# Designing a nanobody against bacterial cytidine deaminase

The nanobody covered a loop-rich surface of bacterial cytidine deaminase, where aromatic side chains lay alongside backbone groups and a helix-borne glutamate. All structures and binding outcomes here were computed, not measured.

Target sequence: MELSPQERTQLCQAAKKAAQLAYAPYSKFRVGAAVLGKNKIYEGTNVENASYGLCLCAERSALAYAISQGEREFRAIAVACIDAKDPNNIQLMMPCGACRQWIAELAPNAEIIICGTDHQSFSLEDLLPMAFRLE

Starting nanobody: QVKLEESGGGLVQAGRSLRLSCAASEHLSRHYATGWFRQAPGKERESVAVIDYEGSFTSYADSVKGRFTISRDNAKKTLYLQMNSLKPEDTAVYYCAALLLARGQYLSWGQGTQVTVSS

Structure prediction before any mutation:
């Protein structure tokens, strides 16, 4: 089911609002995510750790929360990096490899929205070409 | 594209010291941490030490705590690793890297510098 432009805007607003609560003392780069389930929005933030391998991206935070609340259907995932000052450098806003694998497992059909100056939408296939089939 | 260049490696006797340097081709954003990593033959690359932009927080592998000290000089675009009380187990290629932890991304790697510690 495709999102309306208004739904995309709402989801990006939720992601941006969530980003204010991020725990990012080391990078000072706050990220929020908003995951749209069947009919509910689940928010998450990046959560940094002094053991840098234990840092948690906002997308995984939001997905983990949604799953813990019983959600199993995912229509969209919006990501907002509120400290990014260059809206043309969406590479810093894209999900990392770990987040892409979580999306492949949990939300393979979700629309992925990068919330910059204007939002940009992607499918999982756009991020993980067909060579990533793990069967 | 930031380029990183390591220097200061070499052959050294156990118990001695070395200081590694890593020069960046341009100033890094305050959002980037930087660190030293190493890879011994037949092993995976591992984190040795990481420092945030302001130098307020550092992290060390347990195997090097108390012996190694990471520092950075942002004005000179340079990262340092002071390696004291070297052991044969410290033998590896040492790499510096810039990291954006909030996005789980390694933004740049150096080419590496060999450190060999003889008994």
């Amino acid at each position: 089911m495709e999102l309306s432009p208004q739904e995309r805007t709402q989801l990006c607003q939720a992601a941006k609002k969530a980003a204010q609560l991020a725990y990012a003392p080391y990078s000072k780069f706050r990220v929020g995510a908003a995951v749209l389930g069947k009919n509910k929005i689940y928010e998450g933030t990046n959560v940094e750790n002094a053991s840098y391998g234990l840092c948690l991206c906002a997308e995984r935070s939001a997905l983990a929360y949604a799953i813990s609340q019983g959600e199993r259907e995912f229509r969209a995932i919006a990501v907002a990096c509120i400290d990014a000052k260059d809206p043309n450098n969406i590479q810093l806003m894209m999900p990392c490899g770990a987040c892409r694998q979580w999306i492949a497992e949990l939300a393979p059909n979700a629309e992925i929205i990068i919330c910059g100056t204007d939002h940009q939408s992607f499918s999982l296939e756009d991020l993980l070409p067909m060579a990533f089939r793990l069967e | 594209q930031v380029k990183l260049e390591e220097s200061g490696g070499g052959l050294v006797q156990a118990g001695r010291s070395l200081r590694l340097s890593c020069a960046a081709s341009e100033h890094l954003s305050r959002h980037y941490a930087t660190g030293w990593f190493r890879q011994a033959p037949g092993k995976e690359r591992e984190s040795v030490a990481v420092i945030d932009y302001e130098g307020s927080f550092t992290s060390y592998a347990d195997s090097v705590k108390g012996r190694f000290t990471i520092s950075r000089d942002n004005a000179k675009k340079t990262l340092y690793l002071q390696m004291n009380s070297l052991k044969p187990e410290d033998t590896a290629v040492y790499y510096c890297a810039a990291l954006l932890l909030a996005r789980g991304q390694y933004l740049s790697w150096g080419q590496g510098t060999q450190v060999t510690v003889s008994s």

Numbering runs sequentially along each chain rather than following an antibody scheme. At the start, the binder's CDR1 met target Ser27, Lys28 and Phe29, while CDR2 met target Tyr26, Ala50 and Tyr52. CDR3 lay against target Phe29, Tyr52 and Cys55, and its Arg103 formed a salt bridge with target Glu59. Each round edited the best binder so far, called the reference.

## Round 1: Phe57Ser, Leu101His

When Phe57Ser and Leu101His were introduced into the reference, predicted binding declined sharply, and the binder could not be placed reliably. Phe57 in CDR2 had rested on target Tyr26, and Leu101 in CDR3 on target Tyr52 and Cys55. Both replacements were more polar and probably gave up hydrophobic contact. Neither was kept.

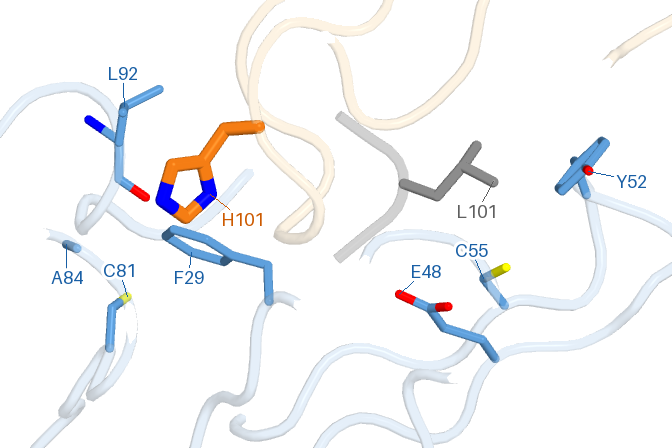
Leu101His laid onto the earlier pose near target Tyr52 and Cys55, with the old side chain gray, the new one orange and target residues blue. Each close-up shows one of several predicted models, with close polar atoms joined by dashes; the description keeps to bonds found in a majority of the models.

## Round 2: Phe57Trp, Leu100Phe, Tyr106Ile

Under Phe57Trp, Leu100Phe and Tyr106Ile, predicted affinity moved upward, and this variant became the reference. Trp57 kept target Tyr26 and also reached Ala50. In CDR3, Phe100 added target Leu92 to the existing Phe29 contact, and Ile106 met target Tyr52, whereas Tyr106 had lacked a steady partner. Elsewhere, binder Phe37 gained target Tyr52 as binder Val50 lost it. Broader nonpolar coverage plausibly helped, though no edit was isolated.

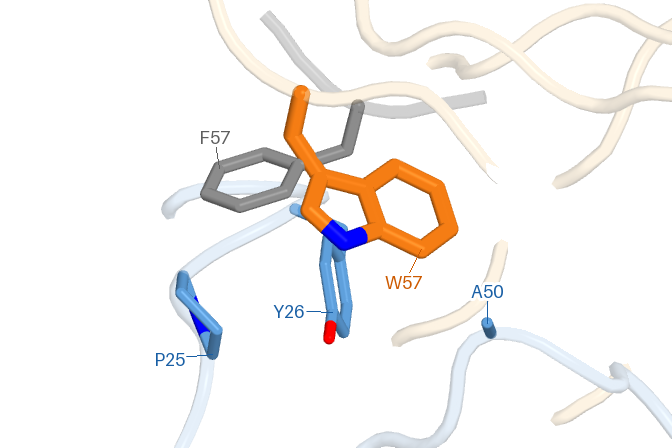
Phe57Trp beside target Pro25, Tyr26 and Ala50.

## Round 3: Tyr32Gly, Asp52Trp

The verdict on Tyr32Gly and Asp52Trp was greatly reduced predicted binding, with no dependable model of the complex. Binder Tyr32 in CDR1 had only grazed target Leu92, and binder Asp52 in CDR2 had brushed target Tyr26 and Lys28. Such light contacts explained little, though glycine may have loosened CDR1, or tryptophan crowded the interface. The reference stood.

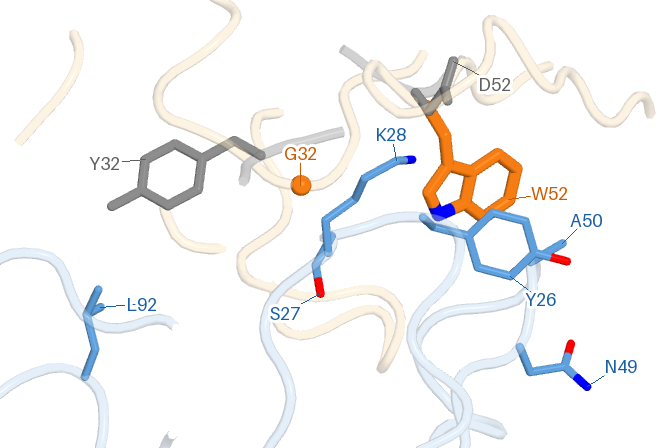
Asp52Trp and Tyr32Gly laid onto the earlier pose, with target Tyr26, Lys28 and Leu92.

## Round 4: Trp57Ala, Arg103Val

Under the Trp57Ala and Arg103Val variant, interaction with the target was predicted to be strongly disfavoured, and no clear binding mode emerged. Alanine lacked the ring that had covered target Tyr26 and Ala50. Valine could replace neither Arg103's salt bridge to target Glu59 nor its hydrogen bond to the Met94 backbone. Either loss could have mattered, and both edits were dropped.

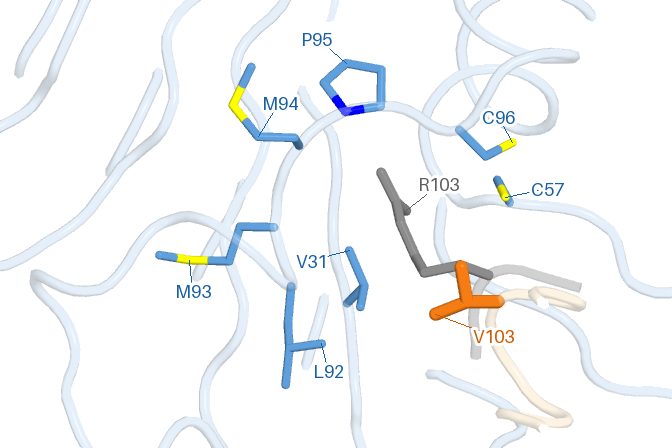
Arg103Val laid onto the earlier pose among target Val31, Cys57 and Met94.

## Round 5: Val50Pro, Ala102Gln

When Val50Pro and Ala102Gln entered the reference, predicted binding fell steeply and the binder's position became uncertain. Val50 in CDR2 had hardly met target Ala50, but proline may have distorted the binder's backbone. Ala102 in CDR3 had sat against target Phe29, its backbone hydrogen-bonded to target Glu48, in a spot perhaps too snug for glutamine. The pair was discarded.

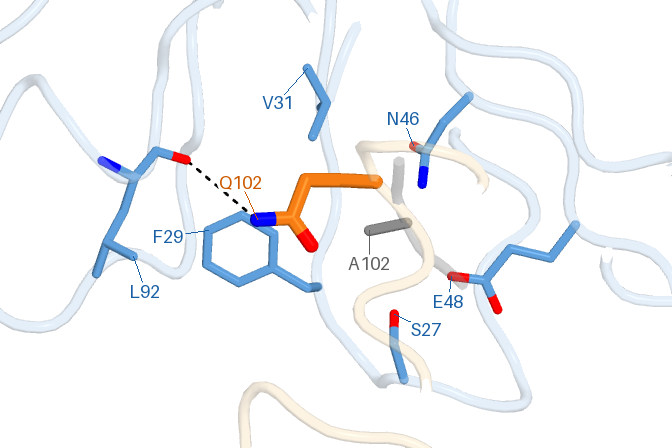
Ala102Gln near target Phe29, Asn46 and Glu48.

## Round 6: His31Ser, Phe100Leu, Ile106Ala

Under His31Ser, Phe100Leu and Ile106Ala, computed affinity moved far downward, leaving no trustworthy placement. His31 in CDR1 had hydrogen-bonded to the backbone of target Ser27 and Lys28 and leaned on Phe29. Phe100 had covered target Phe29 and Leu92, and Ile106 target Tyr52. Every replacement was smaller, suggesting too little contact remained, although the starting design had managed with Leu100. None was retained.

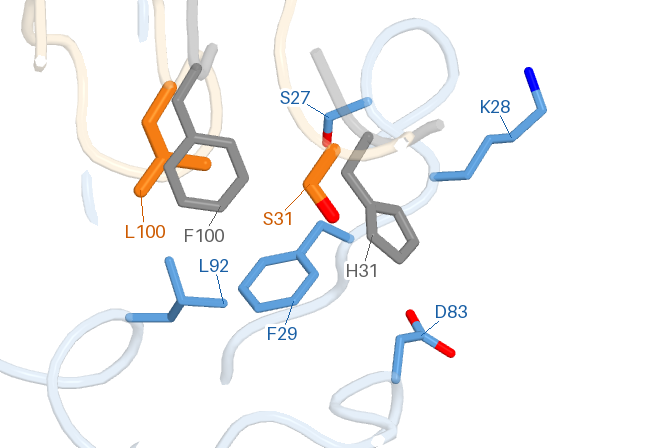
His31Ser and Phe100Leu with target Ser27, Lys28, Phe29 and Leu92.

## Round 7: Ser59Asp, Gly104Gln

The verdict on Ser59Asp and Gly104Gln was improved predicted binding, and both were carried forward. Gly104 in CDR3 had only skimmed target Tyr52 and Cys55. Gln104 settled against both, hydrogen-bonding to the backbone of target Tyr52, Gly53 and Cys55 and to Arg60. An amide both donates and accepts hydrogen bonds, which probably suited this polar site. Asp59 in CDR2 also sat more firmly against target Ala50 than serine had, so the credit could not be divided.

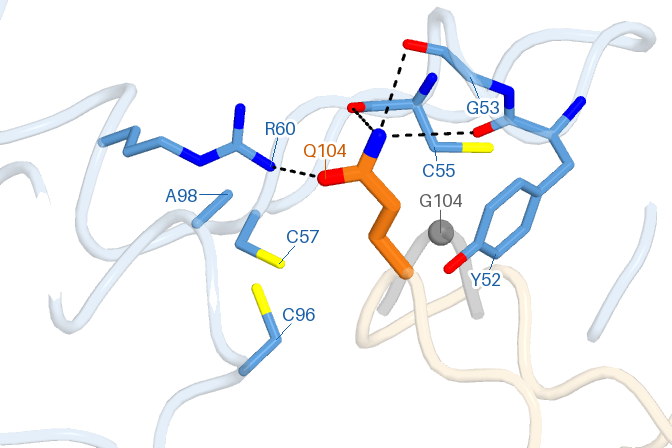
Gly104Gln among target Tyr52, Gly53, Cys55 and Arg60.

## Round 8: Arg30His, Gln104His, Ile106Trp

Under the Arg30His, Gln104His and Ile106Trp variant, the modelled interaction was heavily disfavoured, with no reliable orientation. Binder Arg30 in CDR1 had been marginal, just brushing target Ser27. A rigid histidine may have failed to reproduce Gln104's hydrogen bonds, and tryptophan may have been too bulky where Ile106 met target Tyr52. The reference was unchanged.

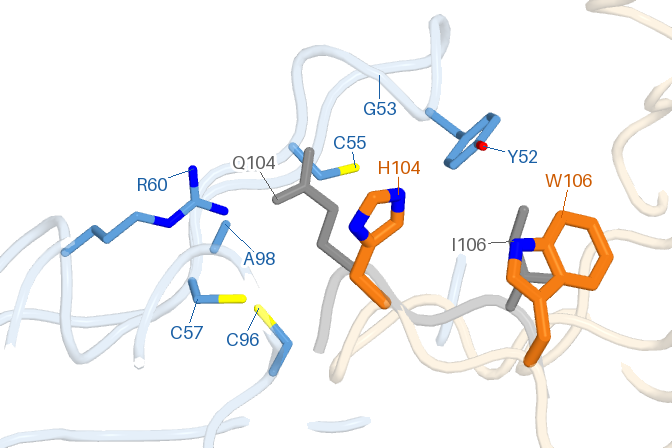
Gln104His and Ile106Trp near target Tyr52, Gly53, Cys55 and Arg60.

## Round 9: Phe100Trp, Leu101Arg, Arg103Ile

When Phe100Trp, Leu101Arg and Arg103Ile were introduced into CDR3, predicted binding declined severely and the complex could not be modelled with confidence. Tryptophan enlarged the ring facing target Phe29 and Leu92. Arginine put a charge where Leu101 had nestled among target Tyr26, Glu48, Tyr52 and Cys55, while isoleucine removed the charge paired with target Glu59. Any of these could have been responsible, and all were dropped.

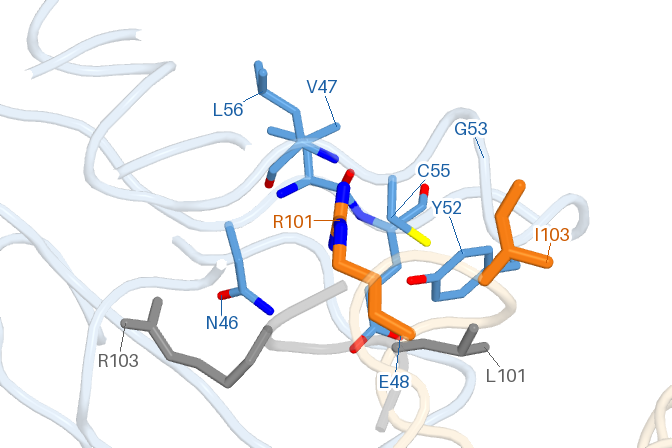
Leu101Arg and Arg103Ile laid onto the earlier pose, with target Glu48, Tyr52 and Cys55.

## Round 10: Arg103Ser, Leu107Tyr

Under Arg103Ser and Leu107Tyr, expected affinity moved sharply downward, and the binder found no convincing position. Leu107 in CDR3 had made no steady target contact, so the likelier cause was losing Arg103. Serine was short and uncharged, a poor substitute for a residue linking target Glu59 with the backbone of Met93 and Met94. Neither edit was adopted.

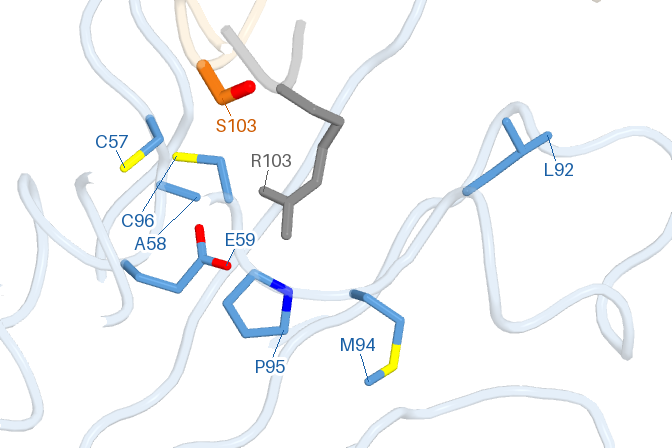
Arg103Ser near target Glu59, Leu92 and Met94.

## Round 11: Tyr32Phe, Asp52Gly

The verdict on Tyr32Phe and Asp52Gly was greatly improved predicted binding, making this variant the reference. Binder Phe32 rested against target Leu92, which tyrosine had only grazed. Binder Gly52 made no steady contact, but Trp57 gained a hydrogen bond to the backbone of target Tyr26, which Asp52 had brushed. Removing the aspartate may have let CDR2 settle closer, while Phe32 offered a wholly nonpolar ring. This reading also fitted round 3, which removed the ring at 32 and added bulk at 52.

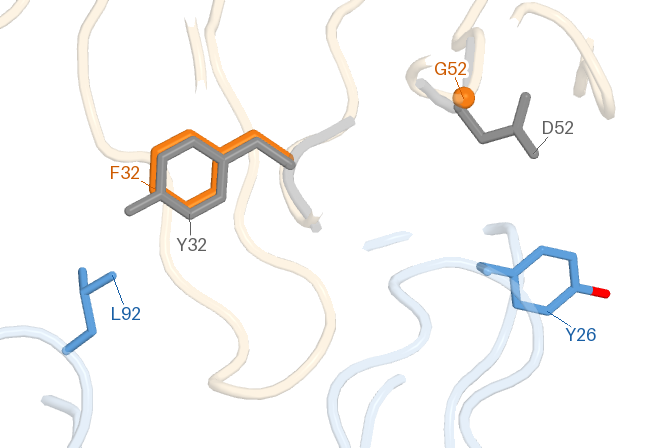
Tyr32Phe and Asp52Gly with target Tyr26 and Leu92.

## Round 12: Asp59Thr, Phe100Tyr, Ile106Val

Under the Asp59Thr, Phe100Tyr and Ile106Val variant, the predicted interaction was strongly disfavoured, and the reference stood. All three positions kept their partners, and Tyr100 added a hydrogen bond to the backbone of target Leu92. However, binder Trp57 lost target Ala50, Leu101 lost target Tyr26, and Ala102 lost its backbone hydrogen bond to target Glu48. These conservative edits apparently shifted the fit of their neighbours.

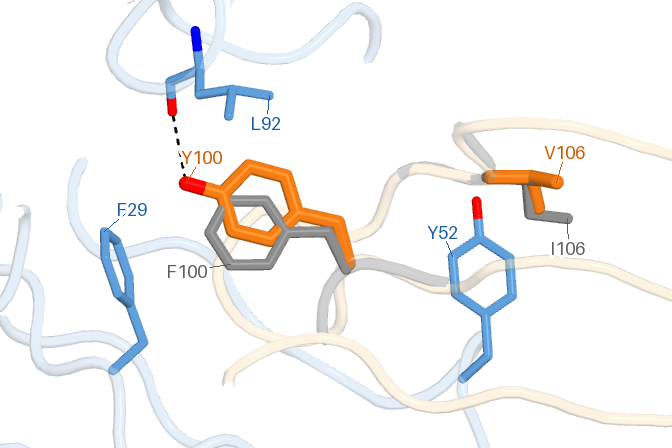
Phe100Tyr and Ile106Val with target Phe29, Tyr52 and Leu92.

## Round 13: Arg30Tyr, His31Arg, Phe100Thr

When Arg30Tyr, His31Arg and Phe100Thr were made, computed binding dropped steeply, without a credible bound arrangement. Binder Arg30 had been peripheral, but His31 had bonded to the backbone of target Ser27 and Lys28 and, like Phe100, touched target Phe29. A long arginine and a small threonine probably could not replace those rings. The edits were set aside.

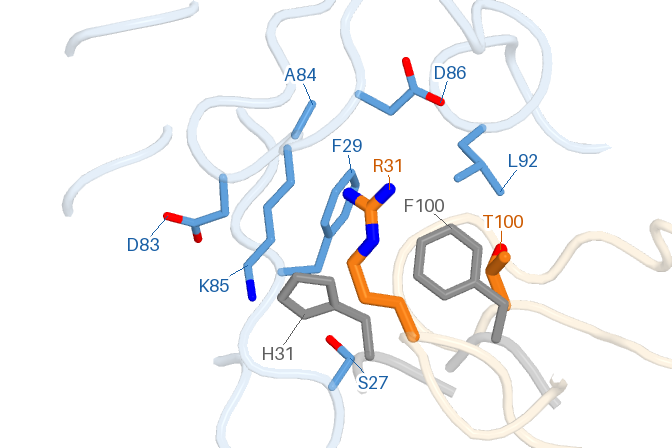
His31Arg and Phe100Thr near target Ser27, Phe29 and Leu92.

## Round 14: Asp59Ser, Ala102Asn

Under Asp59Ser and Ala102Asn, predicted affinity moved far downward, so neither was kept. Binder Ser59 only skimmed target Ala50 and Ser51. Asn102 hydrogen-bonded to the backbone of target Phe29 and touched Asn46, but the backbone bond to target Glu48 disappeared. Binder Trp57, Leu101 and Gln105 also lost target Ala50, Tyr26 and Cys96, respectively, suggesting that the new bond came at the expense of overall fit.

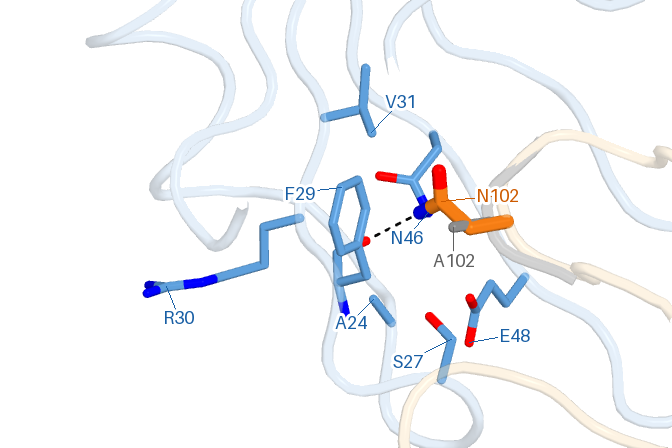
Ala102Asn among target Phe29, Asn46 and Glu48.

## Round 15: Trp57Arg, Ala102Ser

The verdict on Trp57Arg and Ala102Ser was much reduced predicted binding, and the reference remained. Binder Arg57 touched target Pro25 and Tyr26 and hydrogen-bonded to Tyr23, but lost Ala50 and the Tyr26 backbone bond. Ser102 kept alanine's contacts and added hydrogen bonds to target Asn46 and the Phe29 backbone. Meanwhile, binder Phe32 lost target Leu92, and Gln105 lost target Cys96. The new polar contacts seemingly did not repay these losses.

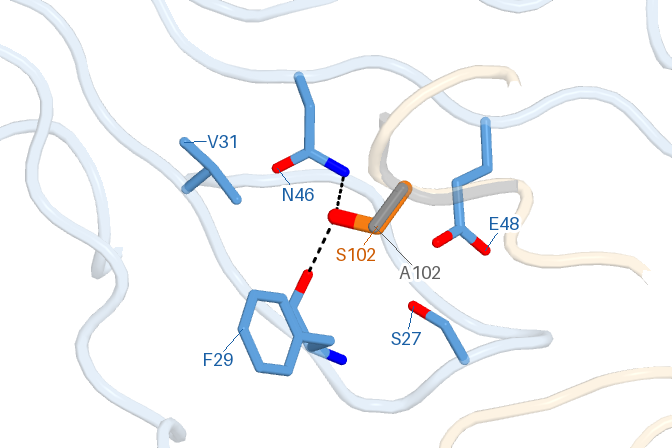
Ala102Ser beside target Phe29, Asn46 and Glu48.

## The best design

The round 11 variant was best overall, with a confidently modelled interface and far better predicted binding than the start. It carried Tyr32Phe, Asp52Gly, Phe57Trp, Ser59Asp, Leu100Phe, Gly104Gln and Tyr106Ile.

Final nanobody: QVKLEESGGGLVQAGRSLRLSCAASEHLSRHFATGWFRQAPGKERESVAVIGYEGSWTDYADSVKGRFTISRDNAKKTLYLQMNSLKPEDTAVYYCAALFLARQQILSWGQGTQVTVSS

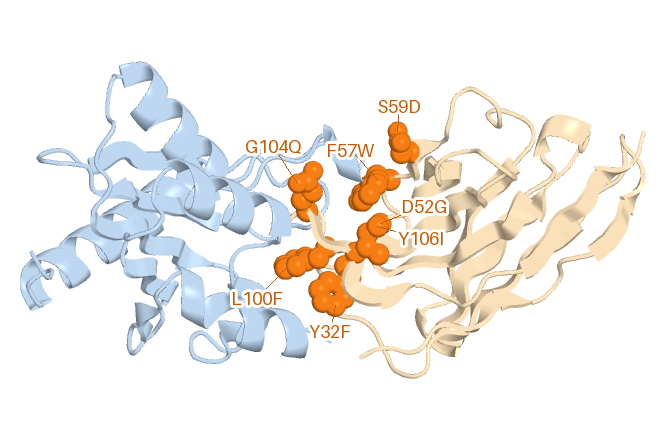
The final complex, with the target pale blue, the binder pale orange and side chains that differ from the start as orange spheres.

## What this target wants from a binder

Edits always came in groups, so preferences at single positions remained inferences. The predictions favoured rings on the target's hydrophobic patches: binder Trp57 on target Tyr26 and Ala50, Phe100 on target Phe29 and Leu92, and Phe32 on target Leu92. They also favoured aliphatic Leu101 and Ile106 against target Tyr52, and little bulk at binder positions 52 and 102.

The favoured polar anchors were binder Arg103, paired with target Glu59, and binder Gln104 and His31, both bonded to target backbone. Binder Asp59 accompanied firmer contact with target Ala50.

The predictions argued against replacing those anchors, losing the ring at binder position 57, or putting polar side chains at 101 or 102. Added hydrogen bonds did not rescue variants that lost surrounding contacts.